Student: What surface does the binder cover on this target, a recombinase family protein from Pseudomonadota?

The target is: MARTFAYCRVSTADQTTDNQVREIAAAEFAIDPKRVVEETVSGSVAALERAGFARLVDRLEAEDVLIVTKLDRLGRNAMDVRATVERLAADGVRVHCLALGGVDLTSAAGKMTMGVLSAVAEFERDLLI

The starting binder is: SLEEIAKIAKTIRQLKALIKWARRQIRKARGKPLKRRDRIRFKRLMKRVERKVIKNLIRAIREERRRRRRNQ

Tutor: A largely hydrophobic helix face from M112 to L127, flanked by the L100 loop and a patch around L71 and A78. Two binder helices lie across it. Residues we name from 71 upward are the target's; lower ones are the binder's. All structures and binding outcomes here are computed, not measured.

Student: The first step is Q25K/I26T, in the first helix. Q25 grazes R76, N77 and E124; I26 rests on V120, F123 and E124. Does this outperform the start?

Tutor: No, it is predicted to underperform badly, with no reliable pose. Lysine near R76 or lost hydrophobic bulk could be responsible.

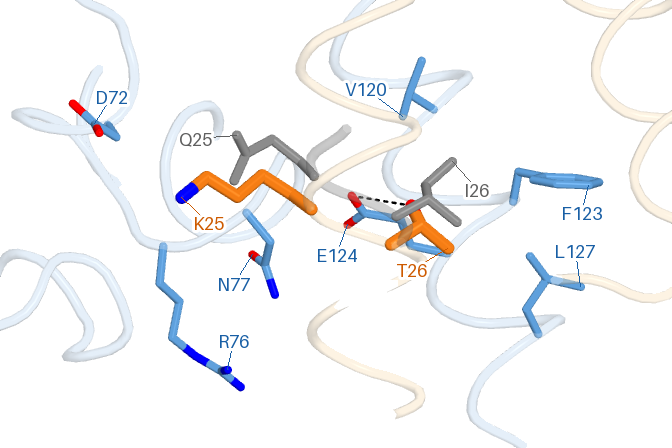
Q25K/I26T near R76, F123 and E124, with old side chains gray, new ones orange and target residues blue. The close-ups each come from a single predicted structure, whose polar contacts are dashed; the text follows the consensus of the predictions, so the two can differ.

Student: Does Q14Y/D38K reduce affinity? Q14 hydrogen-bonds to the L100 backbone, and D38, in the second helix, touches L127.

Tutor: Yes, predicted affinity falls. The pose is uncertain, so neither the larger ring nor the reversed charge can be singled out.

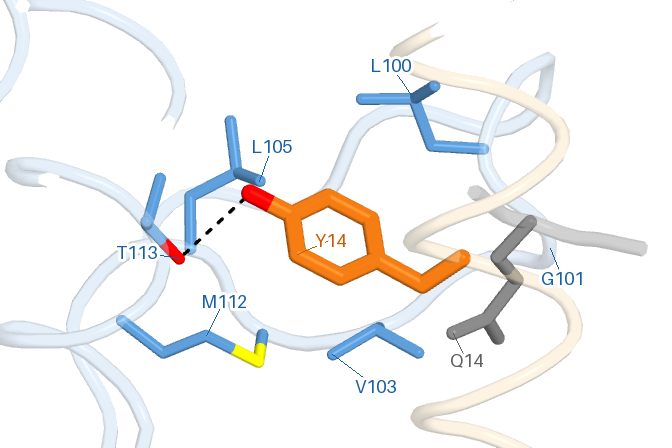
Q14Y beside L100 and M112.

Student: Is Q25S worth keeping? That glutamine only brushes R76, N77 and E124.

Tutor: Yes, predicted binding improves, making this the parent sequence, the one we build on. Serine also grazes A78, and W21 gains N77, though L18 loses L100 and R30 slips from L127. A smaller side chain may let the helix settle closer here.

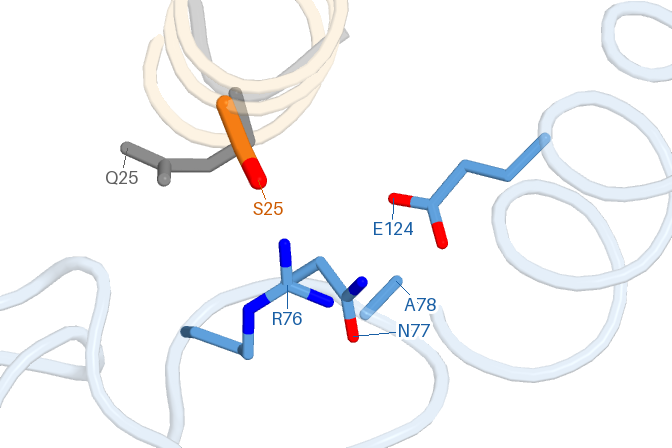
Q25S near R76, N77 and E124.

Student: Does L18M/F42A sacrifice binding strength? L18 meets T113 and V116, while F42, in the second helix, meets F123.

Tutor: Yes, much predicted strength goes, and no dependable pose emerges. Removing an aromatic ring could leave a cavity, though methionine may contribute.

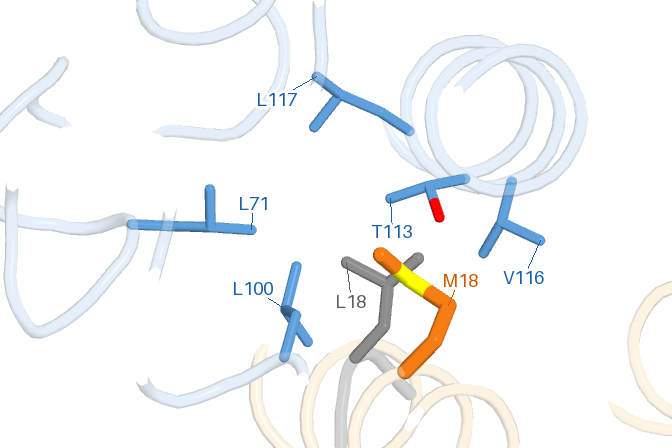
L18M among L100, T113 and V116.

Student: Is L34I/F42Q an improvement? L34, in the connecting loop, lies against L127, and F42 against F123.

Tutor: No, it's a large predicted setback, without a trustworthy pose. Polar glutamine probably partners F123 poorly, but the loop changes too.

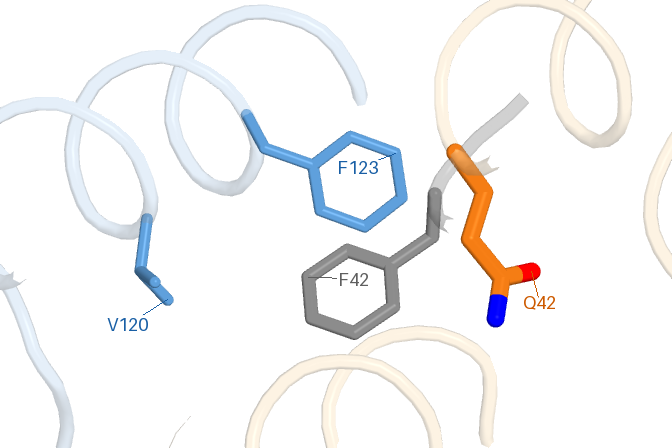
F42Q beside V120 and F123.

Student: V53, late in the second helix, contacts M112. Does V53Q outperform the parent sequence?

Tutor: No, they are predicted to perform alike, so valine stays. Glutamine still reaches M112; L15 gains M112 and L18 regains L100, while W21 loses N77. This edge seems to tolerate polarity.

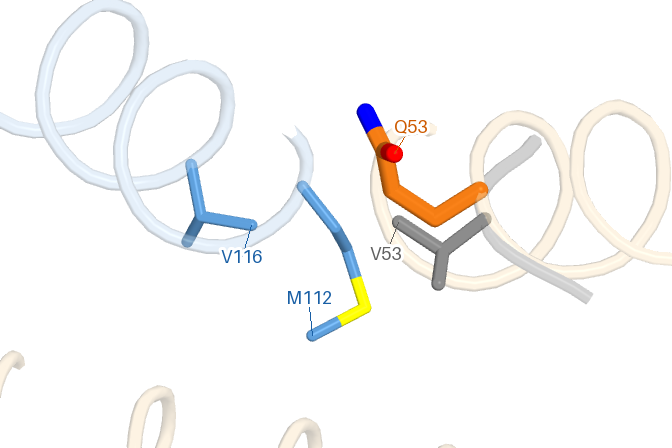
V53Q near M112 and V116.

Student: Does Q14A/A22V reduce affinity? Q14 bonds to the L100 backbone, and A22 sits on V120.

Tutor: No, predicted affinity holds, and neither is adopted. A14 touches L100 and V103, V22 keeps V120, and K10 and L15 gain contacts as W21 loses L117. The hydrogen bond looks replaceable, perhaps by packing.

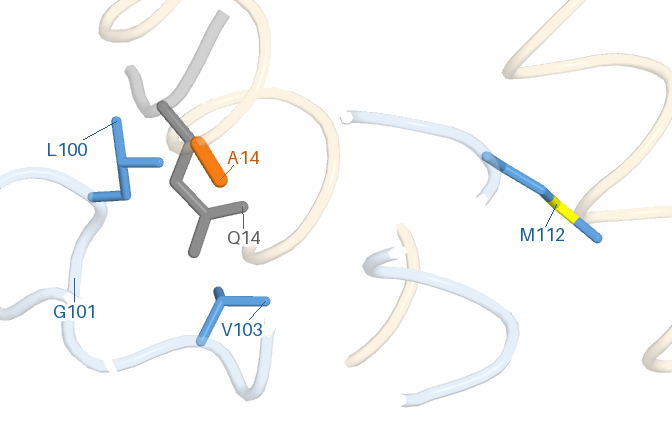
Q14A beside L100 and V103.

Student: Would R30A/R41Y be worth keeping? R30 skims L127, and R41 leans on F123.

Tutor: No, predicted binding declines sharply. Both contacts persist, and S25 gains a hydrogen bond to E124 while M46 loses V120. That hardly explains the drop, though losing positive charge near E124 and D126 might.

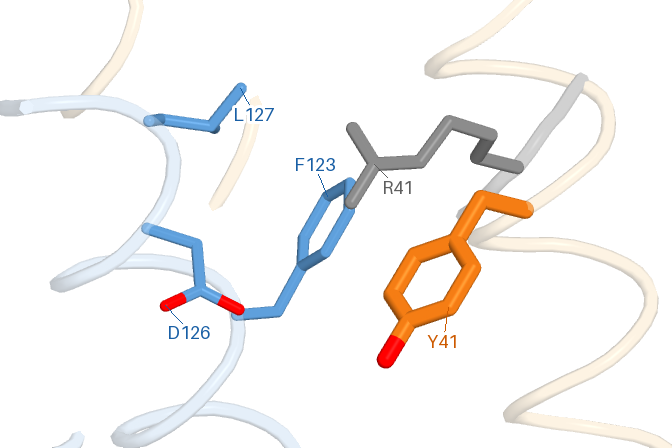
R41Y near F123 and D126.

Student: Does F42H/L45V sacrifice strength? Both original residues press on F123, and L45 also on A119.

Tutor: Yes, heavily in the prediction, which finds no convincing pose. A more polar ring and a shorter neighbour may leave F123 poorly covered.

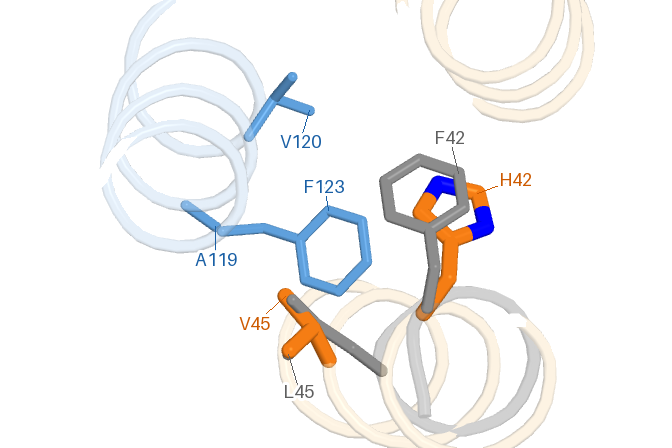
F42H/L45V around A119 and F123.

Student: Is Q14I/A17V an improvement? Q14 has its backbone bond to L100; A17 just grazes A99 and L100.

Tutor: Yes, a predicted improvement, and both join the parent sequence. I14 spans L100 and M112, while V17 and L18 pack against L100. Surrounding that leucine with hydrophobic groups plausibly helps, though the credit can't be divided.

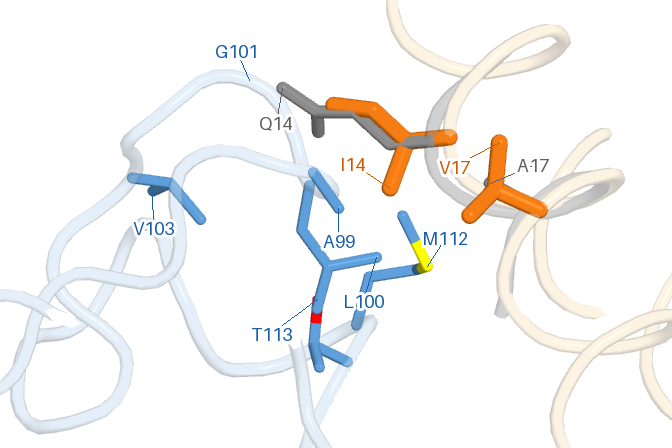
Q14I/A17V around L100 and M112.

Student: Does L34F/F42L outperform the parent sequence? The old residues contact L127 and F123, respectively.

Tutor: No, it is predicted to fall far short, with its pose unresolved. Both stay hydrophobic, so shape may matter at one or both sites.

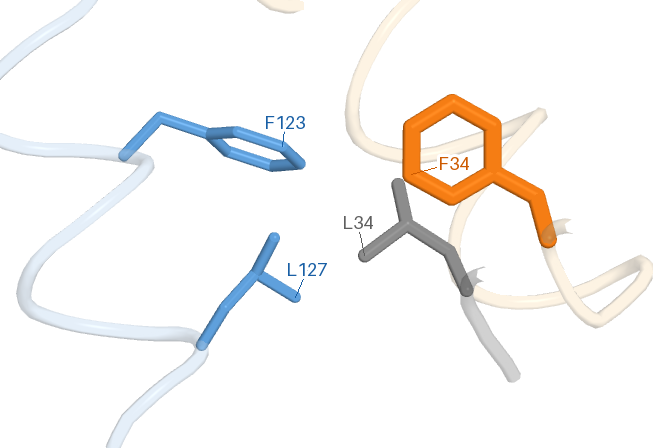
L34F near F123 and L127.

Student: Does I14F/L34Y reduce affinity? I14 bridges L100 and M112, and L34 covers L127.

Tutor: Yes, predicted affinity drops steeply, and placement is uncertain. Either ring might be too bulky.

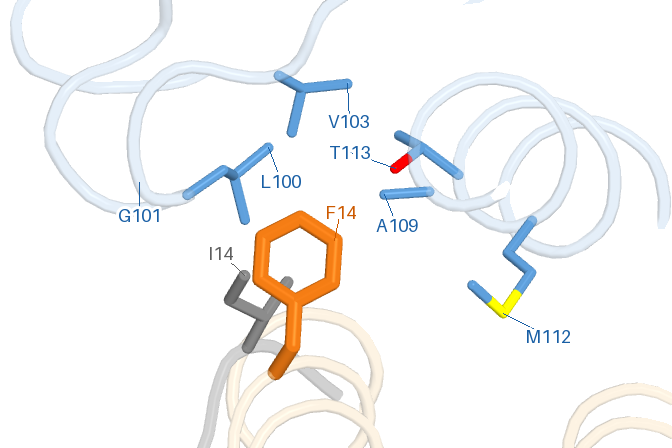
I14F between L100 and M112.

Student: Is K10F/L45F worth adopting? K10, early in the first helix, brushes G101; L45 rests on A119 and F123.

Tutor: No, predicted binding declines. F10 reaches G101, F45 keeps both partners and I26 gains E124, but L34 loses L127. The added bulk may shift the binder.

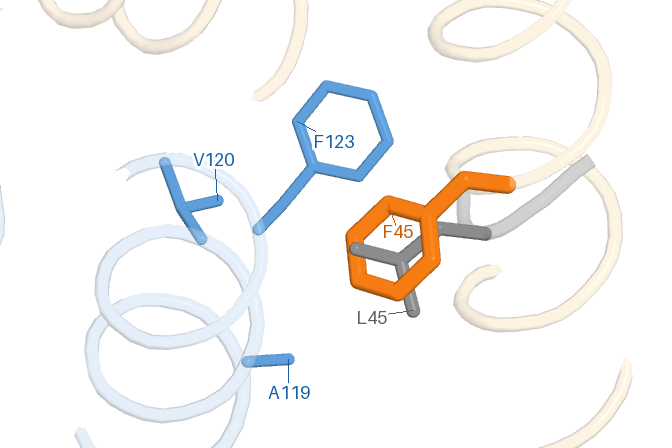
L45F against A119 and F123.

Student: Does L15V/F42N sacrifice strength? L15 lightly touches M112 and V116, and F42 lies against F123.

Tutor: Yes, the predicted loss is large, with no credible pose. Small, polar asparagine probably can't cover F123, although valine's share is unknown.

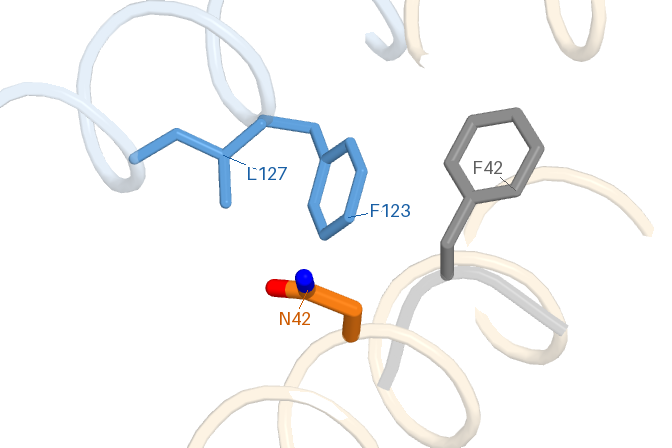
F42N near F123 and L127.

Student: Is A29Q/R30L an improvement? Both end the first helix, where A29 has no lasting contact and R30 skims L127.

Tutor: Yes, predicted binding improves, and the pair enters the parent sequence. Q29 hydrogen-bonds to N77 and E124, while L30 makes no consistent contact. An amide bridging two polar groups is the likelier cause, though it isn't tested alone.

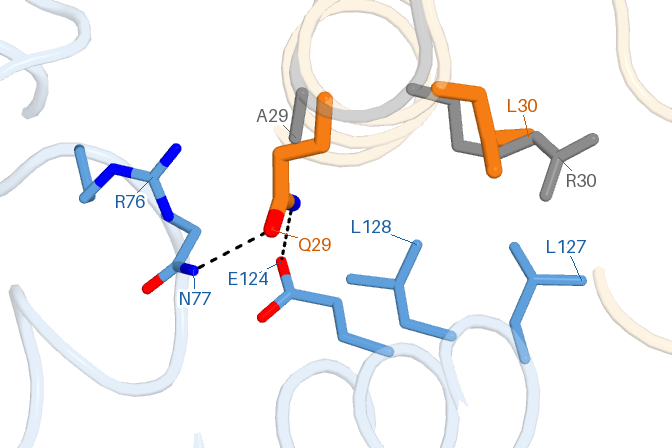
A29Q/R30L near N77, E124 and L127.

Student: Does I14Q/F42Y outperform that? I14 touches L100 and M112, and F42 touches F123.

Tutor: No, it is predicted to underperform. Q14 restores the backbone bond and Y42 keeps F123; L18 trades L100 for L117, and L57 gains M112. Tyrosine's hydroxyl may suit this hydrophobic spot poorly, but position 14 also changes.

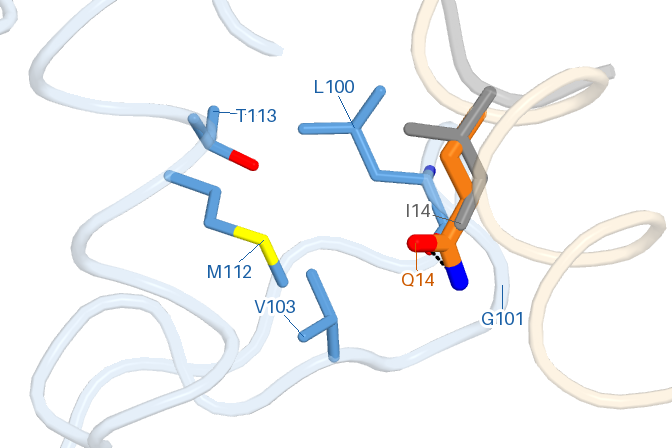
I14Q near L100 and M112.

Student: Does L15A/K32Q reduce affinity? L15 now packs against M112; K32, in the loop, has no regular partner.

Tutor: Yes, predicted affinity falls. A15 merely grazes V116, Q32 stays clear of the target, and L18 swaps L100 for L117. Uncovering M112 is a plausible cost.

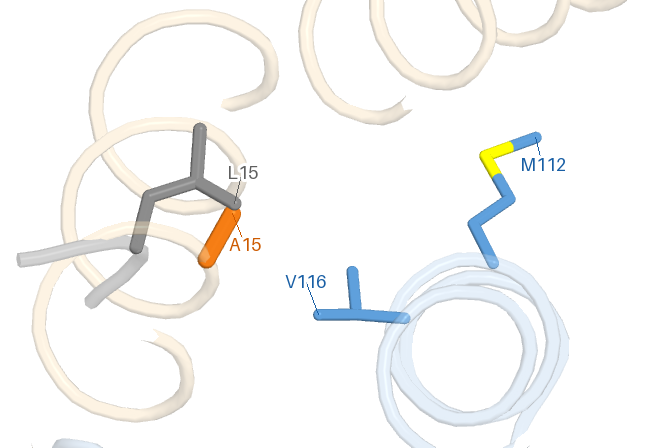
L15A near M112 and V116.

Student: Would I12R/I14Q be worth keeping? I12 makes no steady contact, while I14 meets L100 and M112.

Tutor: Not especially; predicted binding barely changes, so the parent sequence stands. R12 finds no partner, and Q14 bonds to the L100 backbone, perhaps offsetting lost packing. That casts suspicion on F42Y in the earlier pair.

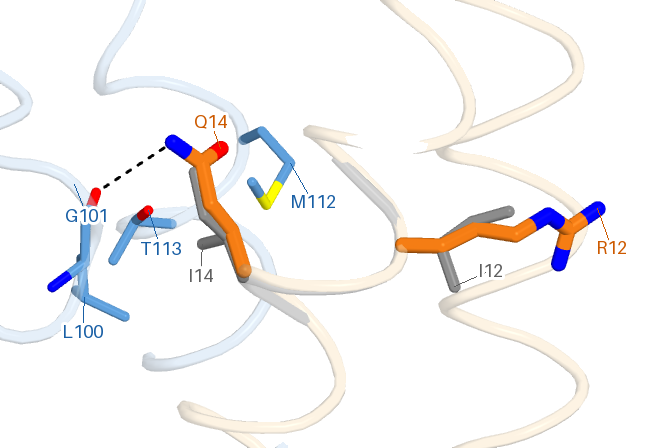
I12R/I14Q near L100 and M112.

Student: Does I26T/V49G sacrifice strength? I26 contacts F123, and V49, in the second helix, contacts V116.

Tutor: Yes, predicted strength is lost. T26 keeps F123, but G49 scarcely reaches V116. Despite new contacts from L34, M46 and N56, I14 loses M112 and L18 loses L100. Glycine may both leave a gap and loosen the helix.

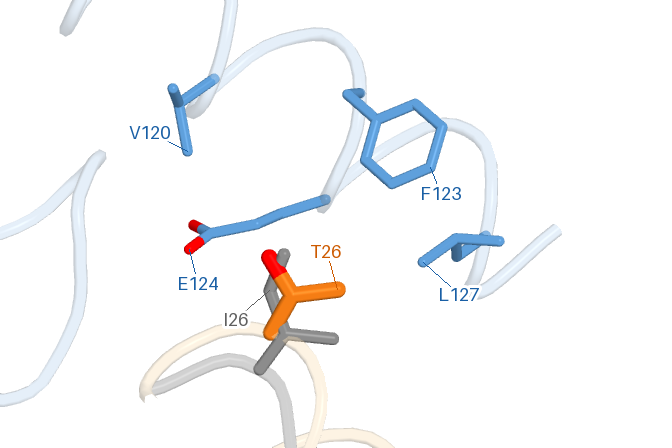
I26T near V120 and F123.

Student: Which design comes out best?

Tutor: The one carrying Q14I/A17V/Q25S/A29Q/R30L, predicted to bind far better than the start, with a confidently modelled interface.

Its sequence is: SLEEIAKIAKTIRILKVLIKWARRSIRKQLGKPLKRRDRIRFKRLMKRVERKVIKNLIRAIREERRRRRRNQ

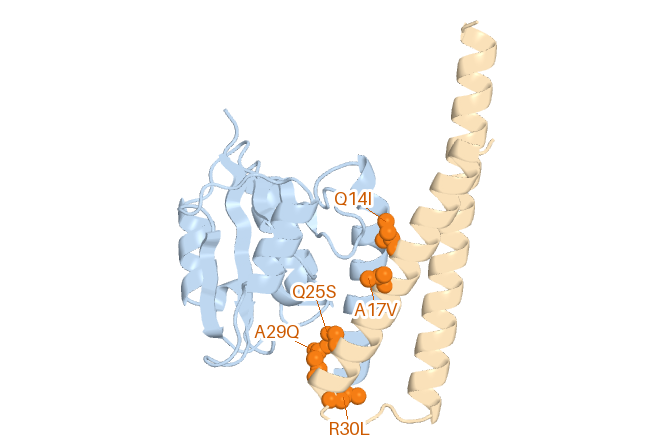
The final complex, target pale blue and binder pale orange, with changed side chains as orange spheres.

Student: So what does this target want?

Tutor: The predictions favor a continuous hydrophobic cover: I14, L15, V17 and L18 around L100 and M112; A22, M46 and V49 along V116 and V120; I26, F42 and L45 around F123; and L34 on L127. W21, never varied, fills the patch by L71, A78 and L117. Beside polar N77 and E124, they favor a small serine at 25 and a hydrogen-bonding glutamine at 29. Glutamine also appears tolerable at 14 and 53.

They disfavor replacing F42 or L34, putting aromatic rings at 14 or 45, and shrinking 15, 26 or 49. Those warnings all come from paired mutations, so individual blame is uncertain, but F42 is the most consistent: all six variants that replace it are predicted to bind worse.